The target was the apolipoprotein D and lipocalin family protein from Roseobacteraceae.

Target sequence: MRRLILAATLALAACGEGSAPPDAARMTSLVGFEPAGLVGTWHEVAAIGRPPGASWQVDPGPGGALAISTSRDGAGQAEMVGPGRLRLSQFASPLWVLWADADMRTLVMGTPDGRIAIVLDRAARAAPDRLAAAREVLDWNGYDLAALRR

Starting minibinder: MSEEEREEELREKLEEFAARFGLPVTENMSTEELERKFRRLAPFAKAVGGEAGEELVEYLKKLQ

Structure prediction before any mutation:
């Protein structure tokens, strides 16, 4: 039983002191995400790492790609670059779908470096229970909820 | 059965739910931490997982 002594001493002290974004090993994208479900109108009802409030219009595009227009960034395209992982021409980094509710009314997306998250909802004001669920998903994925803007 | 067998069974079940919800589980999350995260999620479980979320709520009730 004395073997427990060895492990405790090390490294523990300094390494985790700074606030770091979650690493990719703690995040996962929604494997069963269907991109056609993104079609329609969305509103950014909360965000981390950028202001919320933009609206998105998503339409089917040629070759199965999605056409996405946002009120902030203008027109662009999205393509799936992995399960639940989208490359949008308006963003420098892929967006991972971290969660989508069963009715495709609320989505949580994040960048793999953990610096940006966006909560999208079909309504300009998400229902309180849906926004609360989105917050729990973000917390589960390691985001700092103190940084969440509405 | 044994406490170890109960914890192992609990862990497996919680990991199954996490997979169905698309939520990450790492080796560094203890079974206690995983259960605690699911109990915090439980009030929103239907919104997060639909039918699977309702199953989670029923499962957590059985653990009491």
């Amino acid at each position: 039983m004395r073997r427990l002594i060895l492990a405790a001493t090390l490294a523990l002290a300094a390494c985790g002191e700074g606030s770091a974004p979650p690493d990719a090993a703690r995040m996962t994208s929604l494997v069963g995400f269907e991109p056609a479900g993104l079609v329609g109108t969305w509103h950014e009802v909360a965000a981390i790492g950028r202001p919320p409030g933009a609206s998105w219009q998503v339409d089917p595009g040629p070759g199965g790609a999605l056409a996405i227009s946002t009120s902030r960034d203008g027109a662009g395209q999205a393509e799936m670059v992995g399960p639940g992982r989208l490359r949008l021409s308006q963003f420098a980094s892929p967006l991972w779908v971290l969660w989508a509710d069963a009715d495709m009314r609320t989505l949580v997306m994040g960048t793999p470096d953990g610096r940006i998250a966006i909560v999208l909802d079909r309504a300009a004001r998400a229902a309180p229970d849906r926004l609360a669920a989105a917050r729990e998903v973000l917390d589960w994925n390691g985001y700092d909820l103190a940084a969440l803007r509405r | 059965m044994s406490e170890e067998e109960r914890e192992e069974e609990l862990r497996e079940k919680l990991e199954e739910f996490a997979a169905r919800f698309g939520l990450p589980v790492t080796e560094n999350m203890s079974t206690e931490e995983l259960e605690r995260k699911f109990r915090r999620l439980a009030p929103f479980a239907k919104a997060v997982g639909g039918e699977a979320g309702e199953e989670l709520v029923e499962y957590l009730k059985k653990l009491q």

All structures and binding effects described here were computed, not measured.

## Design 1: Phe38→Val/Arg40→Glu/Leu41→Phe

In the Phe38→Val/Arg40→Glu/Leu41→Phe variant, the binder's predicted hold on the target was far weaker, with no reliable binding geometry. Binder Phe38 had rested against target Trp140, Arg40 had formed a salt bridge with target Asp139, and Leu41 had only grazed the surface. Losing the ring or placing an acid beside an acid could each have hurt. The starting binder remained the template, the best design so far.

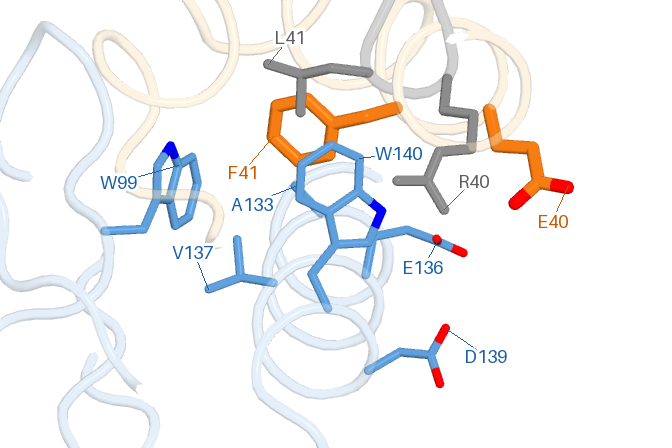
Leu41→Phe and Arg40→Glu near target Glu136, Asp139 and Trp140, with old side chains gray, new ones orange and target residues blue. Dashes in these pictures mark polar contacts in a single prediction; the text counts only contacts that most of the models share.

## Design 2: Ala47→Glu/Val48→Ile

For the Ala47→Glu/Val48→Ile variant, the computed strength of binding grew. In the binder's third helix, Val48 had leaned on target Trp99; Ile48 made a backbone hydrogen bond to it and reached target Ala133 and Val137. This hydrophobic packing may have outweighed the repulsion between binder Glu47 and target Asp129. Both mutations entered the template.

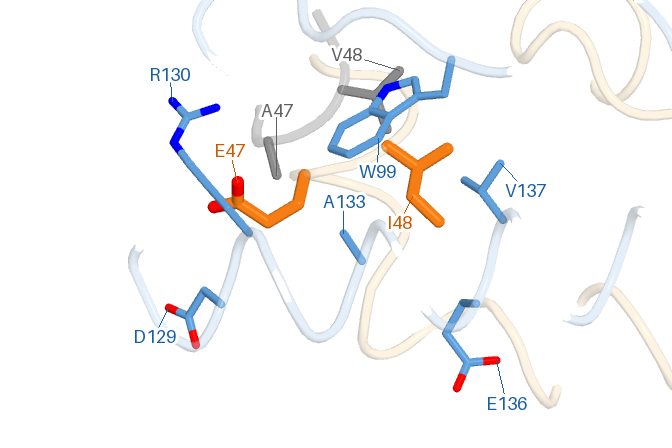
Val48→Ile and Ala47→Glu with target Trp99, Asp129, Ala133 and Val137.

## Design 3: Ile48→Trp

According to the prediction, the Ile48→Trp variant bound worse than the template. The tryptophan touched target Trp99, Ala133 and Val137, but the backbone hydrogen bond moved from target Trp99 to Ala102, and the binder shifted. The bulky ring probably fitted only by displacing the binder. Ile48 stayed.

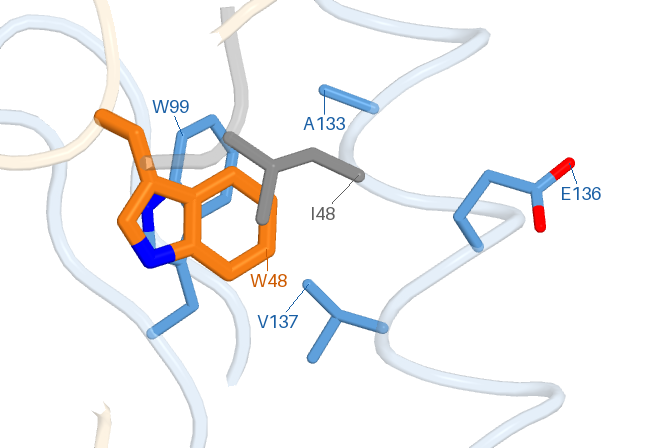
Ile48→Trp beside target Trp99, Ala133 and Val137.

## Design 4: Val25→Met/Glu27→Phe

The prediction for Val25→Met/Glu27→Phe amounted to a large setback, and the pair was dropped. The binder could no longer be placed with confidence. Neither loop position had made steady contact with the target, so the contacts did not explain the loss.

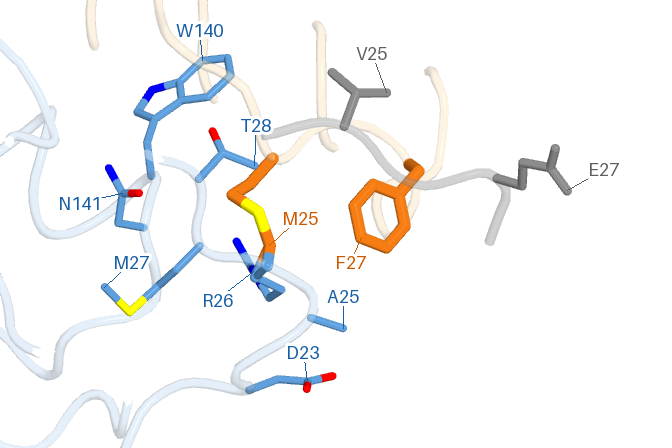
Val25→Met and Glu27→Phe with target Arg26, Thr28 and Trp140.

## Design 5: Pro24→Lys/Glu47→Asp

Under Pro24→Lys/Glu47→Asp, modelled affinity went down sharply, and no dependable complex emerged. Binder Pro24 had nestled against target Arg26, Met27, Thr28, Trp140 and Asn141, with a backbone hydrogen bond to Trp140. A flexible lysine plausibly unsettled this loop, although its effect could not be separated from that of Asp47. Neither was kept.

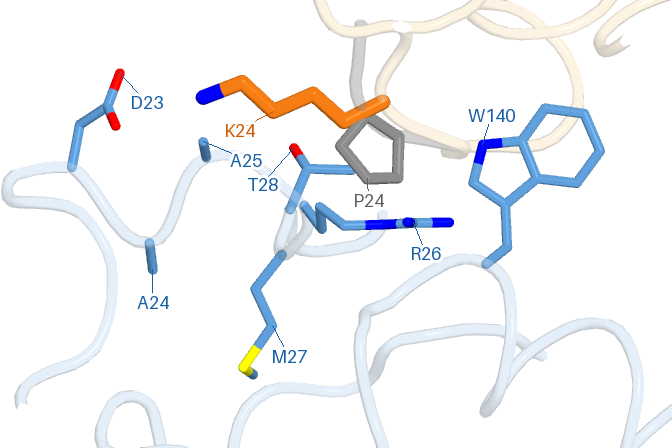
Pro24→Lys among target Arg26, Met27, Thr28 and Trp140.

## Design 6: Phe38→Trp/Phe44→Ile

With Phe38→Trp/Phe44→Ile, the binder's predicted affinity fell. Both positions kept their partners: target Trp140 for residue 38, and target Ala132, Ala133 and Glu136 for residue 44. However, binder Pro24 lost its hydrogen bond to target Trp140, perhaps because the larger ring at 38 crowded that site. The template was unchanged.

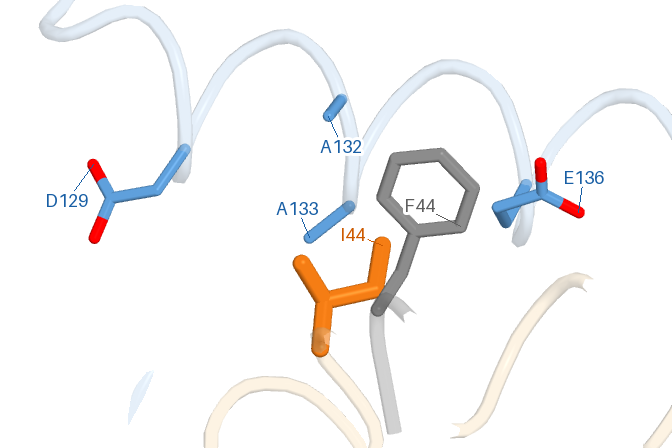
Phe44→Ile beside target Ala132, Ala133 and Glu136.

## Design 7: Glu27→Phe/Leu41→Phe/Ile48→Leu

In the Glu27→Phe/Leu41→Phe/Ile48→Leu variant, the computed hold on the target was essentially unchanged. Binder Phe41 added target Trp99 and Val137 to the existing Trp140 contact, while Leu48 left target Ala133 and Val137 for Arg130 and Ala102. Binder Phe27 found no lasting partner. Gains and losses may have cancelled, and nothing was carried forward.

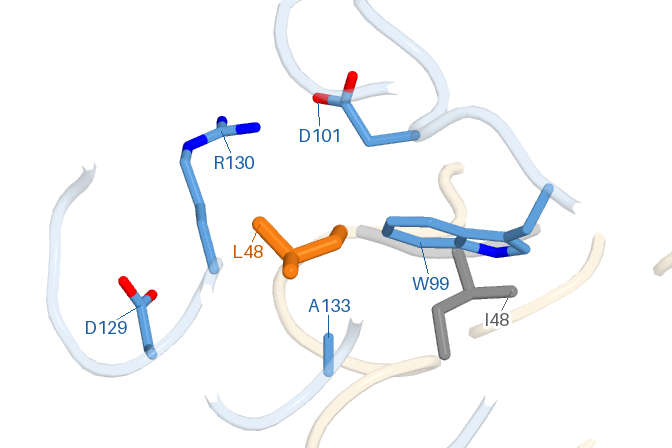
Ile48→Leu near target Trp99, Arg130 and Ala133, with the old binder laid onto the new pose.

## Design 8: Val25→Ala/Glu27→Ala/Glu47→Tyr

For the Val25→Ala/Glu27→Ala/Glu47→Tyr variant, the predicted strength of binding shrank. Binder Tyr47 removed the like-charge pairing with target Asp129 and lay against Asp129 and Arg130, so the contacts offered no clear cause. As in Design 4, replacing binder Val25 may have disturbed the loop from within. The template stood.

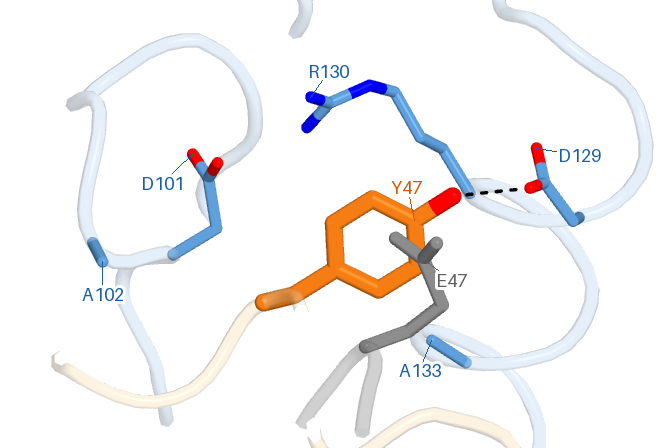
Glu47→Tyr beside target Asp129 and Arg130.

## Design 9: Leu23→His/Phe38→Tyr/Arg40→Met

According to the prediction, Leu23→His/Phe38→Tyr/Arg40→Met bound far worse than the template, and its placement was uncertain. Binder Leu23 and Phe38, both hydrophobic neighbours of target Trp140, became more polar, and methionine could not replace the salt bridges from Arg40 to target Glu136 and Asp139. Any of these could have contributed, and all were discarded.

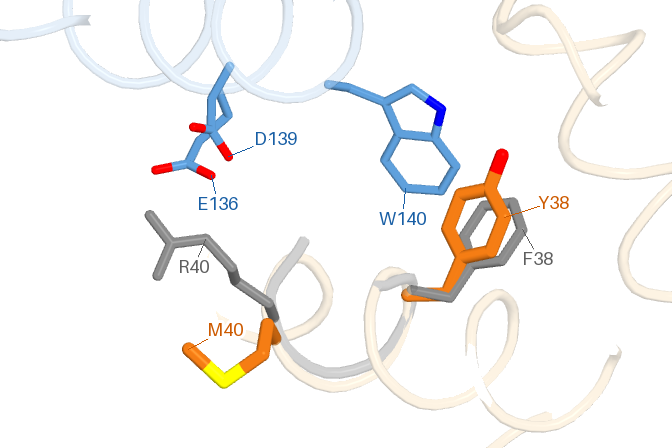
Arg40→Met and Phe38→Tyr near target Glu136, Asp139 and Trp140, with the variant laid onto the earlier design's pose.

## Design 10: Phe44→Tyr

Phe44→Tyr came out as a neutral change in predicted binding. Either ring at this loop position covered target Ala132, Ala133 and Glu136, and the hydroxyl apparently added little. Phe44 was retained.

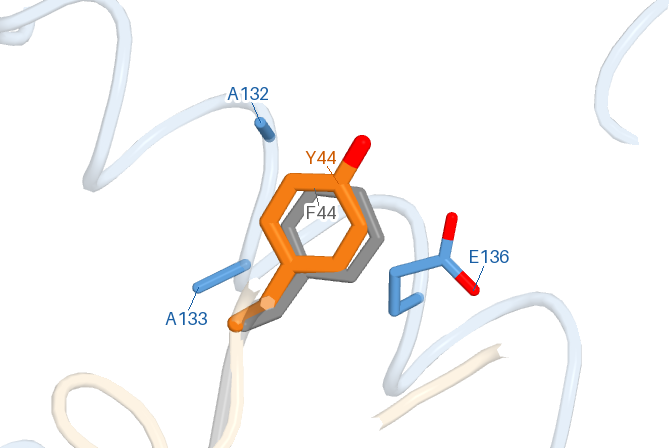
Phe44→Tyr against target Ala132, Ala133 and Glu136.

## Design 11: Arg40→Lys

Under Arg40→Lys, computed affinity went up. In the binder's second helix, arginine had bridged target Glu136 and Asp139, whereas lysine paired only with Asp139. The positive charge still suited this acidic patch, but the contacts did not account for the gain. Lys40 joined the template.

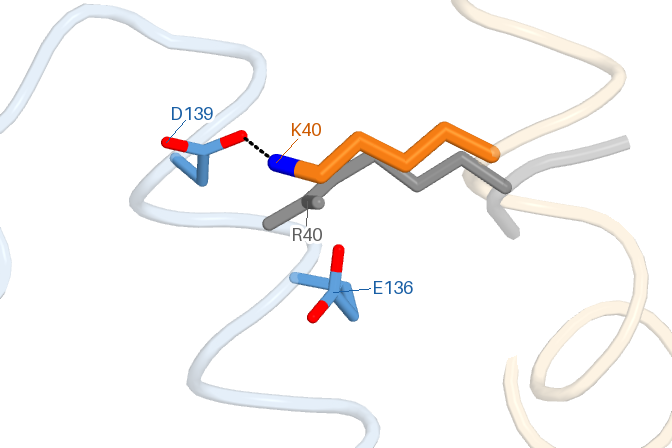
Arg40→Lys facing target Glu136 and Asp139.

## Design 12: Lys37→Arg

With Lys37→Arg, predicted affinity stayed about where it was. Both long, positive side chains lay against target Trp140, apparently doing the same job despite some repacking elsewhere. The template kept Lys37.

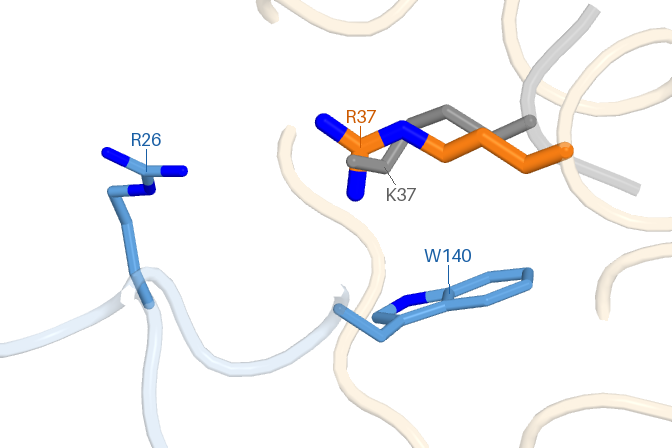
Lys37→Arg near target Arg26 and Trp140.

## Design 13: Ile48→Val

In the Ile48→Val variant, the binder's modelled hold was weaker. Valine preserved the backbone hydrogen bond to target Trp99 and the contacts with Ala133 and Val137, but the binder moved. Together with Design 3, this suggested that isoleucine filled the site better than a smaller or much larger residue, and it was kept.

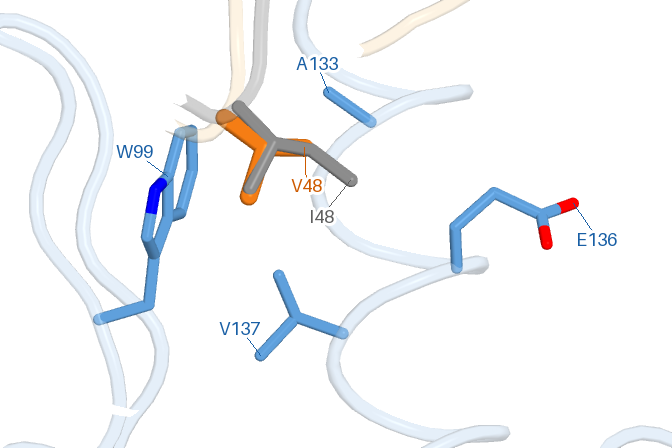
Ile48→Val beside target Trp99, Ala133 and Val137.

## Design 14: Phe21→Met/Lys37→Arg/Phe44→Tyr

For the Phe21→Met/Lys37→Arg/Phe44→Tyr variant, the predicted strength of binding grew. Binder Arg37 now hydrogen-bonded to the backbone of target Trp140, Tyr44 added target Ala133 to that position's contacts, and Met21 gave up a glancing touch on target Trp99. Arg37 and Tyr44 had each been neutral alone, so the gain may have come from Met21 or from the combination. All three entered the template.

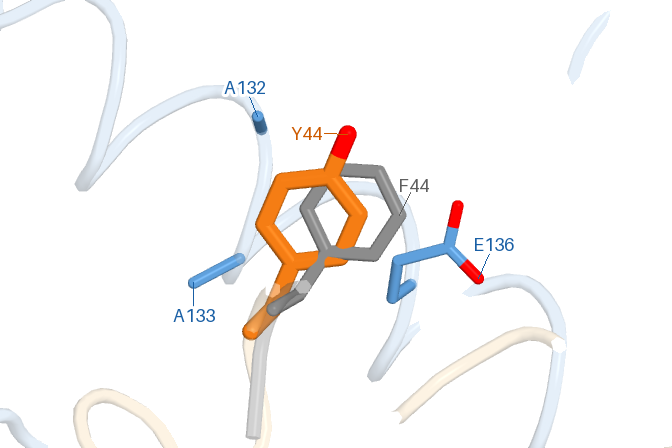
Phe44→Tyr with target Ala132, Ala133 and Glu136.

## Design 15: Thr26→Asp

According to the prediction, Thr26→Asp bound worse than the template. Simple packing against target Arg26 became a salt bridge, but binder Tyr44 lost touch with target Ala133. The new ion pair may not have repaid the cost of stripping water from its charges. Thr26 stayed.

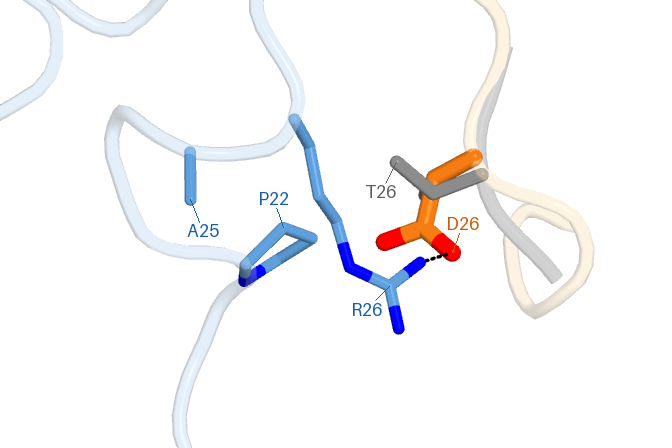
Thr26→Asp near target Pro22, Ala25 and Arg26.

## Design 16: Gly22→Ser

Gly22→Ser came out as an improvement in computed binding. Glycine had only brushed target Thr28 and Leu98, whereas serine settled against target Leu30. This small extension of the loop's surface seemed to outweigh the lost contact between binder Thr26 and target Arg26. Ser22 was carried forward.

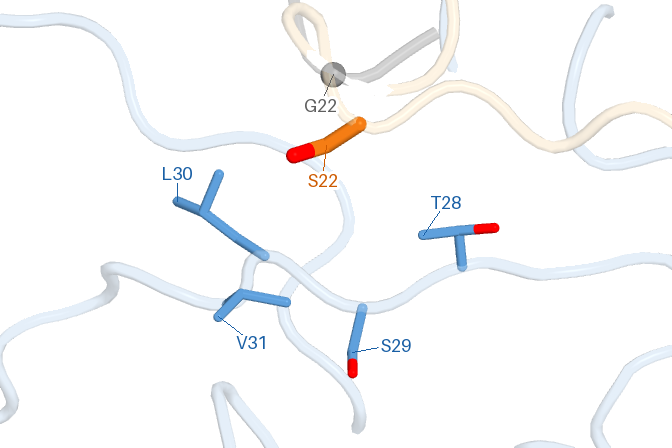
Gly22→Ser alongside target Thr28, Ser29, Leu30 and Val31.

## Design 17: Leu34→Ile/Leu41→Asn/Glu47→Asp

Under Leu34→Ile/Leu41→Asn/Glu47→Asp, predicted affinity went down steeply. Binder Ile34 scarcely reached target Trp140, which Leu34 had pressed against, and Asn41 put a polar amide beside the same ring. Binder Asp47 kept the backbone hydrogen bond to target Trp99 and no longer sat close to Asp129. Poorer hydrophobic cover for Trp140 was a likely cause, although no mutation was isolated. None was adopted.

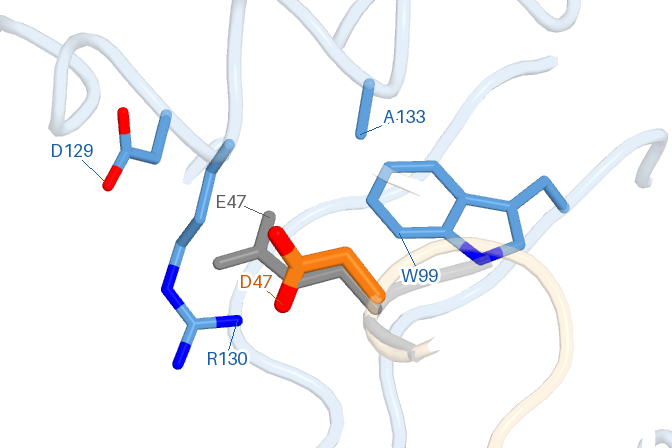
Glu47→Asp near target Trp99, Asp129 and Arg130.

## The final template

The best binder was Design 16, predicted to bind far better than the start. It carried Phe21→Met/Gly22→Ser/Lys37→Arg/Arg40→Lys/Phe44→Tyr/Ala47→Glu/Val48→Ile.

Final sequence: MSEEEREEELREKLEEFAARMSLPVTENMSTEELERRFRKLAPYAKEIGGEAGEELVEYLKKLQ

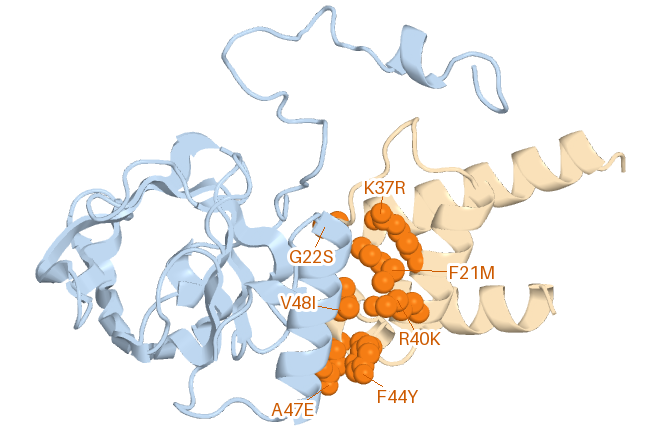
The final complex, with the target pale blue, the binder pale orange and side chains that differ from the start as orange spheres.

The predictions favored a binder that enclosed target Trp140 with hydrophobic Leu23, Pro24, Leu34, Phe38 and Leu41, supported by hydrogen bonds from Arg37 and the Pro24 backbone. Beside this core, they favored a positive residue at 40, preferably lysine, facing target Glu136 and Asp139, and an aromatic ring at 44 over target Ala132 and Ala133. Isoleucine suited binder position 48, against target Ala133 and Val137, and serine suited position 22, against target Leu30.

The single mutations to avoid were valine or tryptophan at binder position 48 and aspartate at 26, despite its salt bridge. Combined mutations also argued, less directly, against replacing binder Pro24 or Val25, removing the positive charge at 40, or making the cover around target Trp140 smaller or more polar.